# Nanobody designs against a Pam3 gp18 domain protein

The target was the cyanophage baseplate Pam3 plug gp18 domain-containing protein from Gammaproteobacteria.

Target sequence: MYKIKLKSMPYQEFHFTIRDCKLRVTLRYNSIGTQWFMDVYDVKKQKVIVQGAALVVGTPILWRSPTEYYFYLTDEEQLGLDPIFMDDLDSRCVLHVGLKSEVLDEAI

Starting nanobody, numbered sequentially along the chain: QVQLVESGGGLVQPRGSLRLSCAASGFIQSFLLMSWYRQAPGKEREMVSTILNFGDDTNYSDSVKGRFTISRDNAKNTVYLHMNSLKPEDTAVYYCNARLGSDRPWGQGTQVTVSS

Structure prediction before any mutation:
């Protein structure tokens, strides 16, 4: 499981590799709805994985998808609060990426 | 920072039952999973049961399958271990643990003793 360093910017885009997948991730803040959204694109497969996934705390993103990876957002103040401010991703909320197999292997 | 406190241990006769509780001071859904471990004197700590904090997926070690049940109450920030058909071999200190990556907070443990 890896932590992704994020910024207090309403639009940010970054690339990273996990296993053999190269991913482009876009985060977008909607100030009217006070919500963050995530888009995931697989660069090697040239395929959109998800568009407009809401960033919520405590529920893994892409867990039910056929991907080997997932994203998980934590509230470091342990209140279970979704990110509603633009600066929530730069401090209180931390985005993680991991492999589903690593979680399922421990649960056995 | 989550703190975990186990309770519910004690002395019980063989074939008896106990319910262990693991109370968290924080939001337990901030972790991917929570687990019960146990350590008997002179033995290594071993996994007993695990529950994912999203959905109802559970797992058990072979030595407790069919006798123990793990459950979660999110409103109370508490994970339970319902232990039935207890055997002397179940005598141990039981620890609650939470996991997200390398973050693995542990409780201080609760003693379970099974003897006539």
């Amino acid at each position: 499981m890896y932590k992704i360093k994020l910024k207090s910017m309403p639009y940010q885009e970054f690339h990273f590799t996990i296993r053999d997948c190269k991913l482009r991730v876009t985060l977008r803040y909607n100030s009217i709805g006070t919500q963050w959204f995530m888009d995931v694109y697989d660069v090697k497969k040239q395929k959109v994985i998800v568009q407009g996934a809401a960033l919520v705390v405590g529920t893994p993103i892409l867990w039910r998808s056929p991907t080997e990876y997932y994203f998980y957002l934590t509230d470091e103040e342990q209140l279970g609060l979704d990110p509603i401010f633009m600066d929530d991703l730069d401090s209180r909320c931390v985005l993680h990426v991991g492999l589903k197999s690593e979680v399922l292997d421990e649960a056995i | 920072q989550v703190q975990l406190v186990e309770s519910g241990g004690g002395l019980v006769q063989p074939r008896g039952s106990l319910r262990l509780s693991c109370a968290a001071s924080g939001f337990i859904q901030s972790f991917l999973l929570m687990s019960w471990y146990r350590q008997a004197p002179g033995k290594e700590r071993e996994m007993v049961s695990t529950i994912l904090n999203f959905g109802d997926d559970t797992n058990y070690s072979d030595s407790v399958k069919g006798r123990f049940t793990i459950s979660r109450d999110n409103a109370k920030n508490t994970v339970y271990l319902h232990m039935n058909s207890l055997k002397p071999e179940d005598t141990a200190v039981y620890y609650c643990n939470a996991r997200l990556g390398s973050d693995r907070p542990w409780g201080q443990g609760t003693q379970v003793t099974v003897s006539s």

All structures and effects on binding described here came from computation, not experiment.

## Design 1

The first swap was leucine 32 to glycine, in the nanobody's CDR1, where the leucine lay against the target's Met1, Tyr70 and Tyr72. It was computed to be strongly unfavorable, so the starting sequence stayed as the baseline, the best design so far. No reliable complex emerged. Glycine probably left that hydrophobic patch uncovered and loosened the loop.

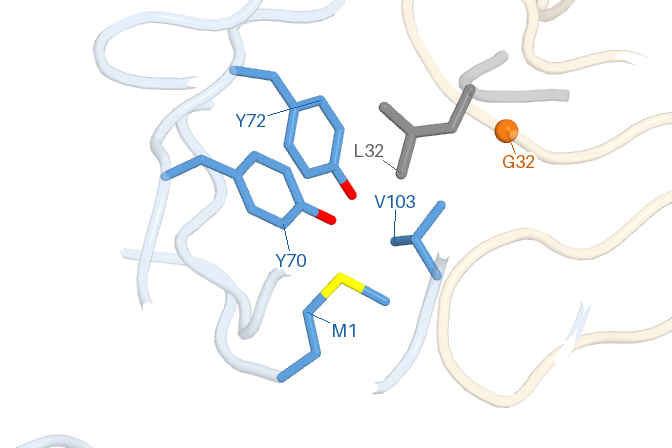
Leucine 32 to glycine, with the old side chain gray, the new residue orange, and target residues Met1, Tyr70, Tyr72 and Val103 blue. Dashes in these pictures mark polar contacts in a single prediction; the text counts only contacts that most of the models share.

## Design 2

Also in CDR1, glutamine 29 to histidine replaced a residue whose backbone hydrogen-bonded to the target's Tyr72. The effect was computed to be unfavorable, and the binding orientation became uncertain. Histidine can make the same backbone bond, so the old contact did not explain the loss.

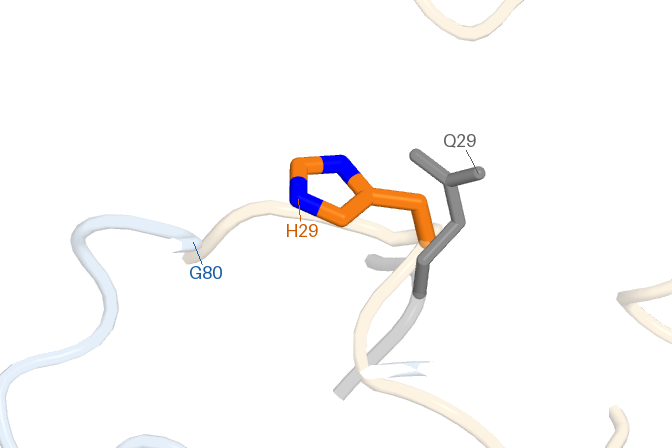
Glutamine 29 to histidine, with target Gly80.

## Design 3

Phenylalanine 54 to isoleucine altered a CDR2 residue that rested on Pro60 and Trp63 in a target loop. This swap was computed to be unfavorable and gave no dependable complex. A flat ring stacks well against proline and tryptophan, and a branched aliphatic side chain probably could not match that fit.

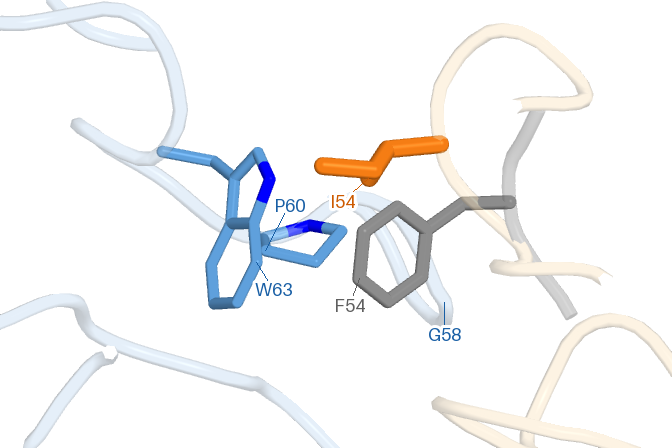
Phenylalanine 54 to isoleucine, with target Gly58, Pro60 and Trp63.

## Design 4

The swap of phenylalanine 31 to valine fell in CDR1, at another residue whose backbone bonded to the target's Tyr72. It was computed to be unfavorable, and the nanobody could not be placed with confidence. Since the old contact ran through the backbone, the ring may have mattered for the loop's shape.

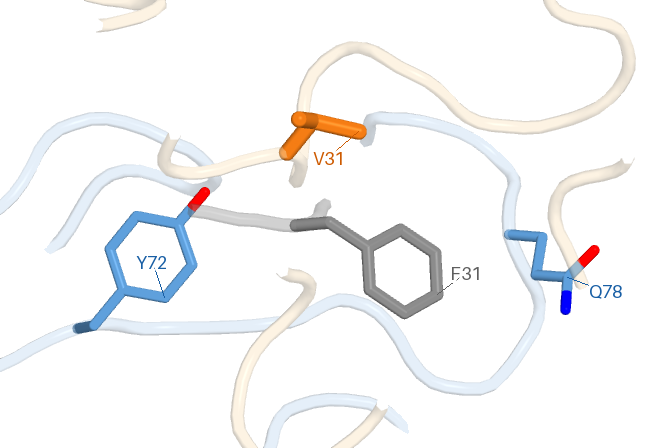
Phenylalanine 31 to valine, with target Tyr72 and Gln78.

## Design 5

This design combined phenylalanine 31 to valine, leucine 32 to valine and leucine 33 to arginine in CDR1 with phenylalanine 54 to proline in CDR2. On the target, Phe31 had bonded to Tyr72, Leu32 had covered Met1, Tyr70 and Tyr72, Leu33 had grazed Val103, and Phe54 had met Pro60 and Trp63.

The combination was computed to be highly unfavorable, with no trustworthy model of the complex. Valine 31 had already cost something alone, but the shares of the other swaps could not be separated.

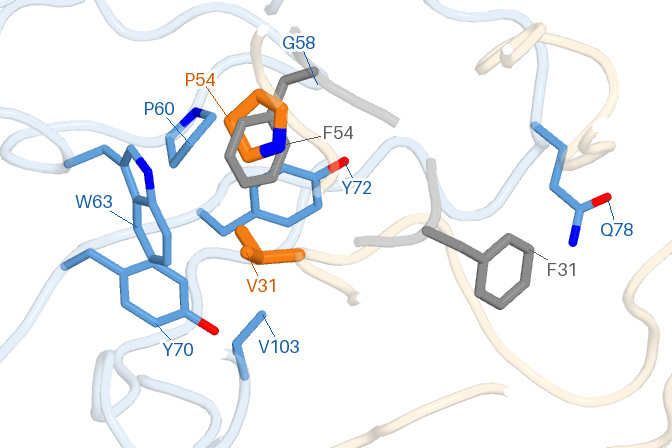
Phenylalanine 54 to proline and phenylalanine 31 to valine, with target residues including Pro60, Trp63, Tyr72 and Gln78.

## Design 6

In CDR3, arginine 99 to tryptophan replaced a side chain that lay against the target's Glu106 and formed a salt bridge with it. The swap was computed to be strongly favorable, and this design became the baseline.

The tryptophan spread across Glu102, Val103 and Glu106 on a target helix. The nanobody's Leu33 also gained contact with target Ala107, while its Leu100 left Thr74. Burying the valine and the aliphatic parts of the glutamates under a broad ring was probably worth more than the salt bridge, especially as the nanobody's Arg104 still paired with Glu106.

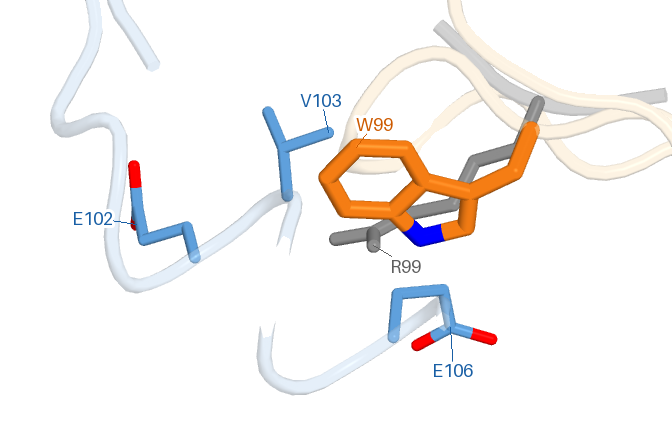
Arginine 99 to tryptophan, with target Glu102, Val103 and Glu106.

## Design 7

Glutamine 29 to glycine removed a CDR1 side chain that, in the new baseline, hydrogen-bonded to the backbone of target Gly58; the residue's own backbone bonded to Tyr72. A large unfavorable effect was computed, and the swap was dropped.

Glycine only brushed those target residues. The backbones of nanobody residues 30 and 32 bonded to Tyr72 instead, while Ser30 lost its bond to target Gln78 and Leu32 traded Met1 for Val103. In this sequence, the added flexibility may have let CDR1 settle less well.

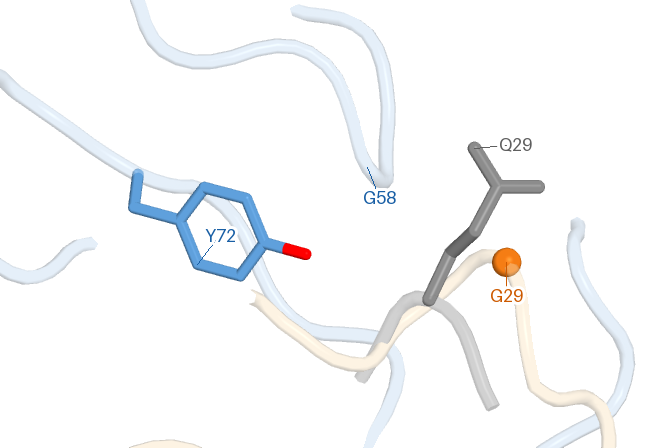
Glutamine 29 to glycine, with target Gly58 and Tyr72.

## Design 8

Phenylalanine 54 to proline, now on its own, replaced the CDR2 ring on the target's Pro60 and Trp63. It was computed to be markedly unfavorable. Proline met target Thr59 and Pro60 but no longer reached Trp63, and CDR1 rearranged its bonds to target Tyr72. The smaller contact surface and constrained backbone were both plausible causes.

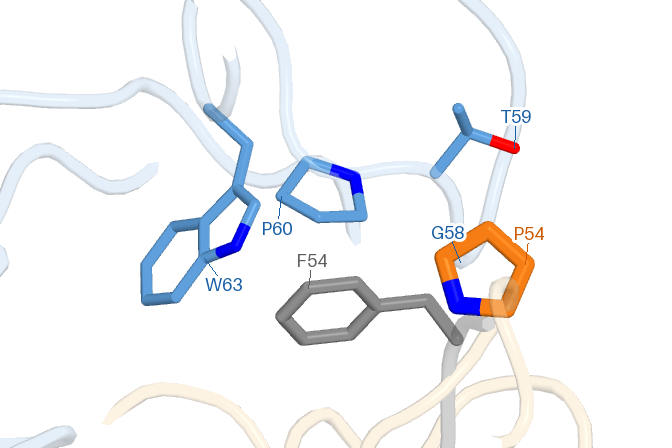
Phenylalanine 54 to proline, with target Gly58, Thr59, Pro60 and Trp63.

## Design 9

Phenylalanine 27 to leucine changed a CDR1 residue nestled against the target's Val57, Gln78 and Gly80. The swap was computed to be about neutral, and the baseline kept its phenylalanine. Leucine lay against target Gln78 and Leu79, with a backbone hydrogen bond to Gln78. This loop surface apparently accepted either hydrophobic shape.

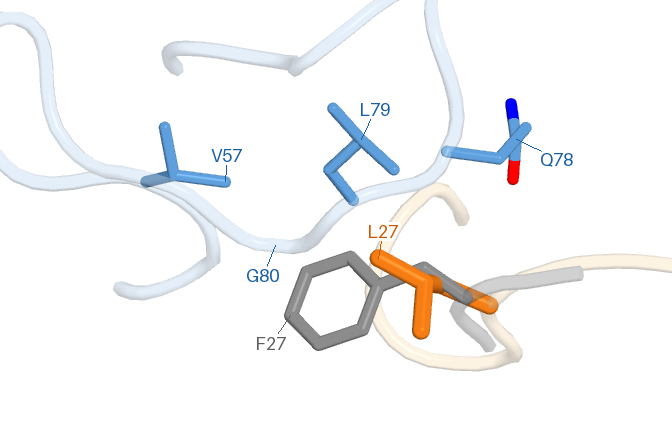
Phenylalanine 27 to leucine, with target Val57, Gln78, Leu79 and Gly80.

## Design 10

Serine 30 to asparagine lengthened a CDR1 side chain that hydrogen-bonded to the target's Gln78. This was computed to be favorable and was carried into the baseline alongside Trp99.

Asparagine lay against Thr74 and bonded to the backbone of Asp75, both in a target strand, and the nanobody's Leu32 gained contact with target Val103. The longer amide probably found a steadier partner in the strand's backbone than serine had in a flexible loop side chain.

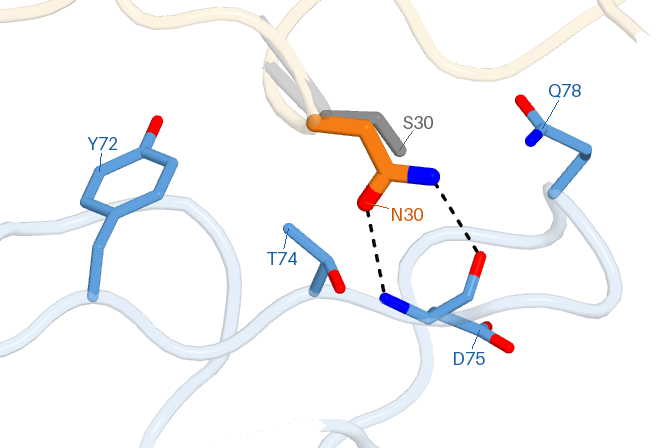
Serine 30 to asparagine, with target Tyr72, Thr74, Asp75 and Gln78.

## Design 11

Phenylalanine 54 to arginine put a charge where the CDR2 ring had covered the target's Pro60 and Trp63. The result was computed to be strongly unfavorable. Arginine kept only Pro60, and although the nanobody's Leu52 moved onto Trp63, that did not compensate. A flexible, charged side chain likely suited this nonpolar patch poorly.

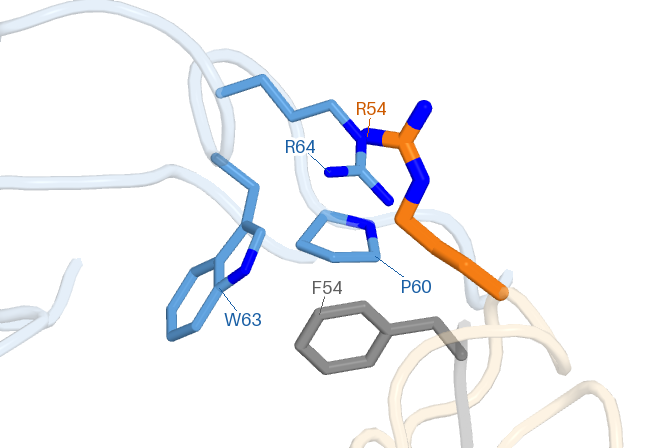
Phenylalanine 54 to arginine, with target Pro60, Trp63 and Arg64.

## Design 12

The swaps here spanned all three CDRs: phenylalanine 27 to methionine, leucine 32 to arginine, threonine 50 to serine and arginine 104 to isoleucine. Phe27 had sat against the target's Val57, Gln78 and Gly80, Leu32 against Tyr70, Tyr72 and Val103, and Thr50 against Ala107, while Arg104 had formed a salt bridge with Glu106.

Together they were computed to be very unfavorable, and no convincing complex formed. A charge in the hydrophobic site at position 32 and the loss of the salt bridge were reasonable suspects, though neither was tested alone.

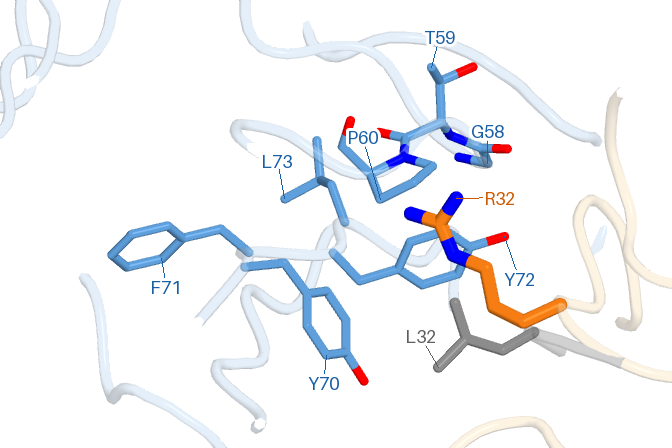
Leucine 32 to arginine, with the variant laid onto the earlier design's pose, beside target residues including Pro60, Tyr70 and Tyr72.

## Design 13

Leucine 52 to glutamine changed a CDR2 residue in only light contact with the target's Val103 and Ala107. The swap was computed to be unfavorable by a wide margin.

Glutamine merely skimmed target Trp63. New hydrogen bonds appeared elsewhere, but the nanobody's Leu100 came away from target Met1 and Tyr72. The leucine may have helped seat the neighboring loops, a role its slight direct contacts would not reveal.

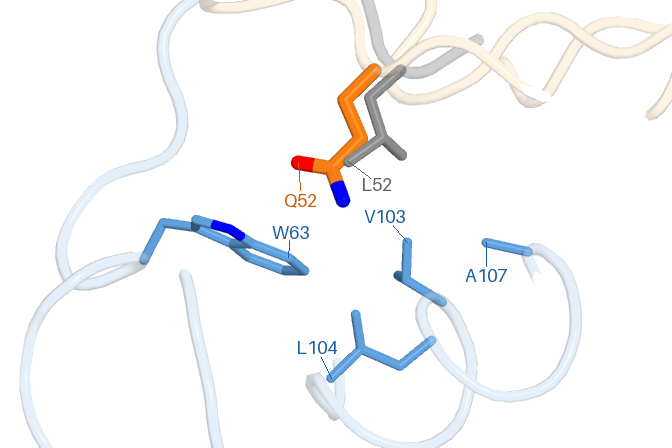
Leucine 52 to glutamine, with target Trp63, Val103, Leu104 and Ala107.

## Design 14

Phenylalanine 31 to valine returned on the current baseline, where this CDR1 residue scarcely met the target's Tyr72. Here it was computed to be strongly unfavorable.

Valine made a backbone bond to Tyr72, but the nanobody shifted on the target. Its Phe27 lost Val57 and the bond to Gln78 while gaining Asp75, and its Leu33 left Glu106. As in design 4, the ring seemed to matter indirectly, perhaps by bracing CDR1.

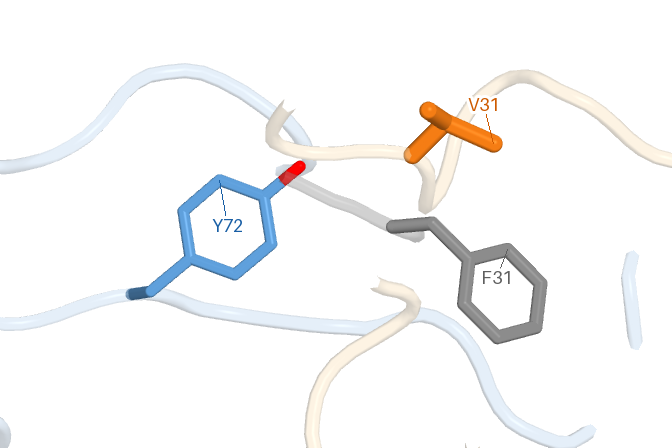
Phenylalanine 31 to valine, with target Tyr72.

## Design 15

This design joined phenylalanine 27 to histidine and phenylalanine 31 to leucine in CDR1, leucine 52 to tryptophan in CDR2, and leucine 100 to aspartate in CDR3. Phe27 had engaged the target's Val57, Gln78 and Gly80, and Leu100 had covered Met1 and Tyr72. Phe31 had been at the fringe of target Tyr72, and Leu52 at the fringe of Val103 and Ala107.

A heavily unfavorable effect was computed, with no well-defined complex. Burying aspartate against a hydrophobic patch could have been costly, but no single swap could be blamed.

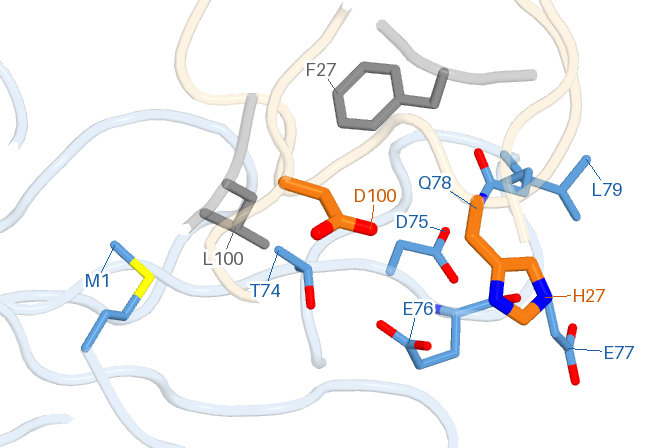
Phenylalanine 27 to histidine and leucine 100 to aspartate, with the variant laid onto the earlier design's pose, beside target residues including Met1, Thr74, Gln78 and Leu79.

## Design 16

Phenylalanine 54 to tyrosine added a hydroxyl to the CDR2 ring on the target's Pro60 and Trp63. It was computed to be strongly unfavorable.

Tyrosine kept those contacts and added target Thr59 and Arg64, while the nanobody's Trp99 lost touch with Glu102. The contacts did not fully explain so large a penalty. The hydroxyl may have been awkward to accommodate; with isoleucine, proline and arginine also losing ground, the site appeared to prefer a flat and wholly nonpolar ring.

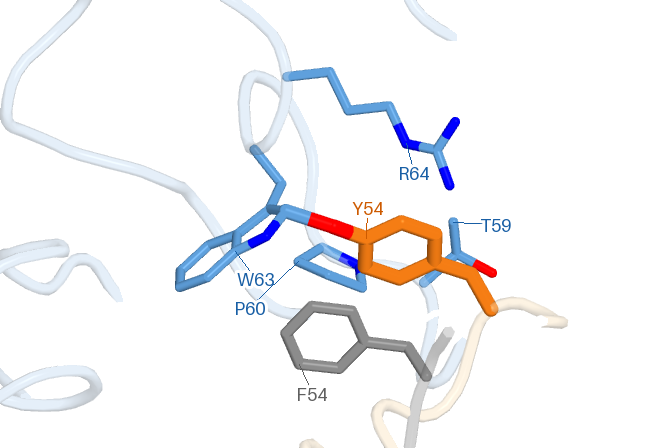
Phenylalanine 54 to tyrosine, with target Thr59, Pro60, Trp63 and Arg64.

## Design 17

Glutamine 29 to glycine, phenylalanine 31 to tyrosine and leucine 32 to isoleucine in CDR1 came together with glycine 55 to asparagine in CDR2. Gln29 had made a backbone bond to the target's Tyr72, Phe31 had grazed it, and Leu32 had covered Tyr70, Tyr72 and Val103. Gly55 had had no lasting contact.

The set was computed to be favorable and became the baseline. The CDR1 replacements kept their predecessors' contacts, and Asn55 brushed target Trp63. The nanobody's framework Tyr37 gained a hydrogen bond to target Glu106, and its Phe27 added Leu79, although Phe27's backbone bond to Gln78 came and went between models.

No single swap could take the credit. Glycine 29 had been costly in design 7 but now kept its bond to Tyr72, suggesting that its effect depended on neighbors that had since changed.

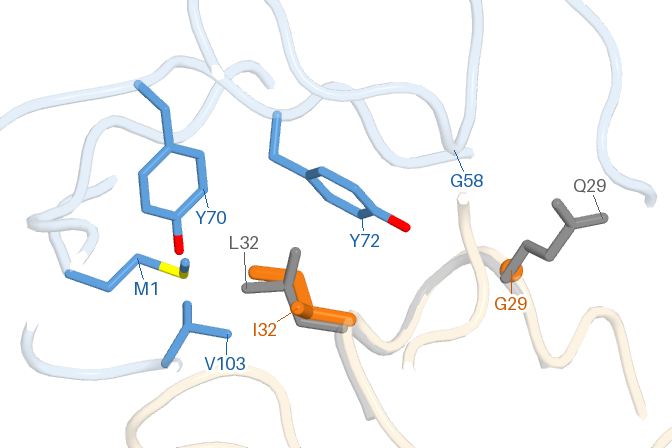
Leucine 32 to isoleucine and glutamine 29 to glycine, with target Met1, Gly58, Tyr70, Tyr72 and Val103.

## What the predictions favored

Design 17 was the best overall, carrying Gly29, Asn30, Tyr31, Ile32, Asn55 and Trp99. Its interface was confidently modelled, and the changes together were computed to be strongly favorable relative to the start.

Final nanobody: QVQLVESGGGLVQPRGSLRLSCAASGFIGNYILMSWYRQAPGKEREMVSTILNFNDDTNYSDSVKGRFTISRDNAKNTVYLHMNSLKPEDTAVYYCNAWLGSDRPWGQGTQVTVSS

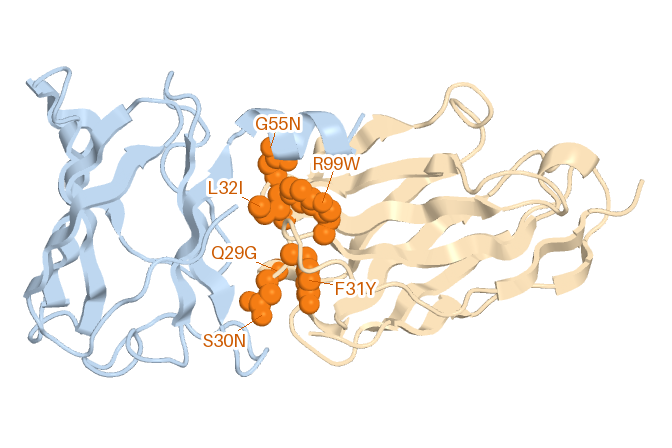
The final complex, with the target pale blue, the nanobody pale orange, and side chains that differ from the start as orange spheres.

The predictions favored hydrophobic cover at the core of the site: tryptophan at nanobody position 99 over the target's Glu102, Val103 and Glu106, leucine or isoleucine at 32 against Tyr70, Tyr72 and Val103, and phenylalanine at 54 on Pro60 and Trp63. Position 27 took phenylalanine or leucine beside target Gln78 and Leu79, and the leading designs kept Leu100 on target Met1 and Tyr72.

Polar contacts surrounded that core. Asparagine was preferred to serine at nanobody position 30, reaching the backbone of target Asp75, and the backbone of residue 29 held Tyr72. On the target helix, the nanobody's Tyr37 and Arg104 engaged Glu106, while its Thr50 and Asn59 bonded to the backbone of Ala107, though none of these was varied alone.

The predictions argued against every replacement tried for Phe54, against glycine at 32, and against histidine or a lone glycine swap at 29. Designs that put charges at 32, 33 or 100 also fared poorly, although always with other swaps present. Even lightly engaged residues mattered: the models favored an aromatic ring over valine at 31, and leucine over glutamine at 52.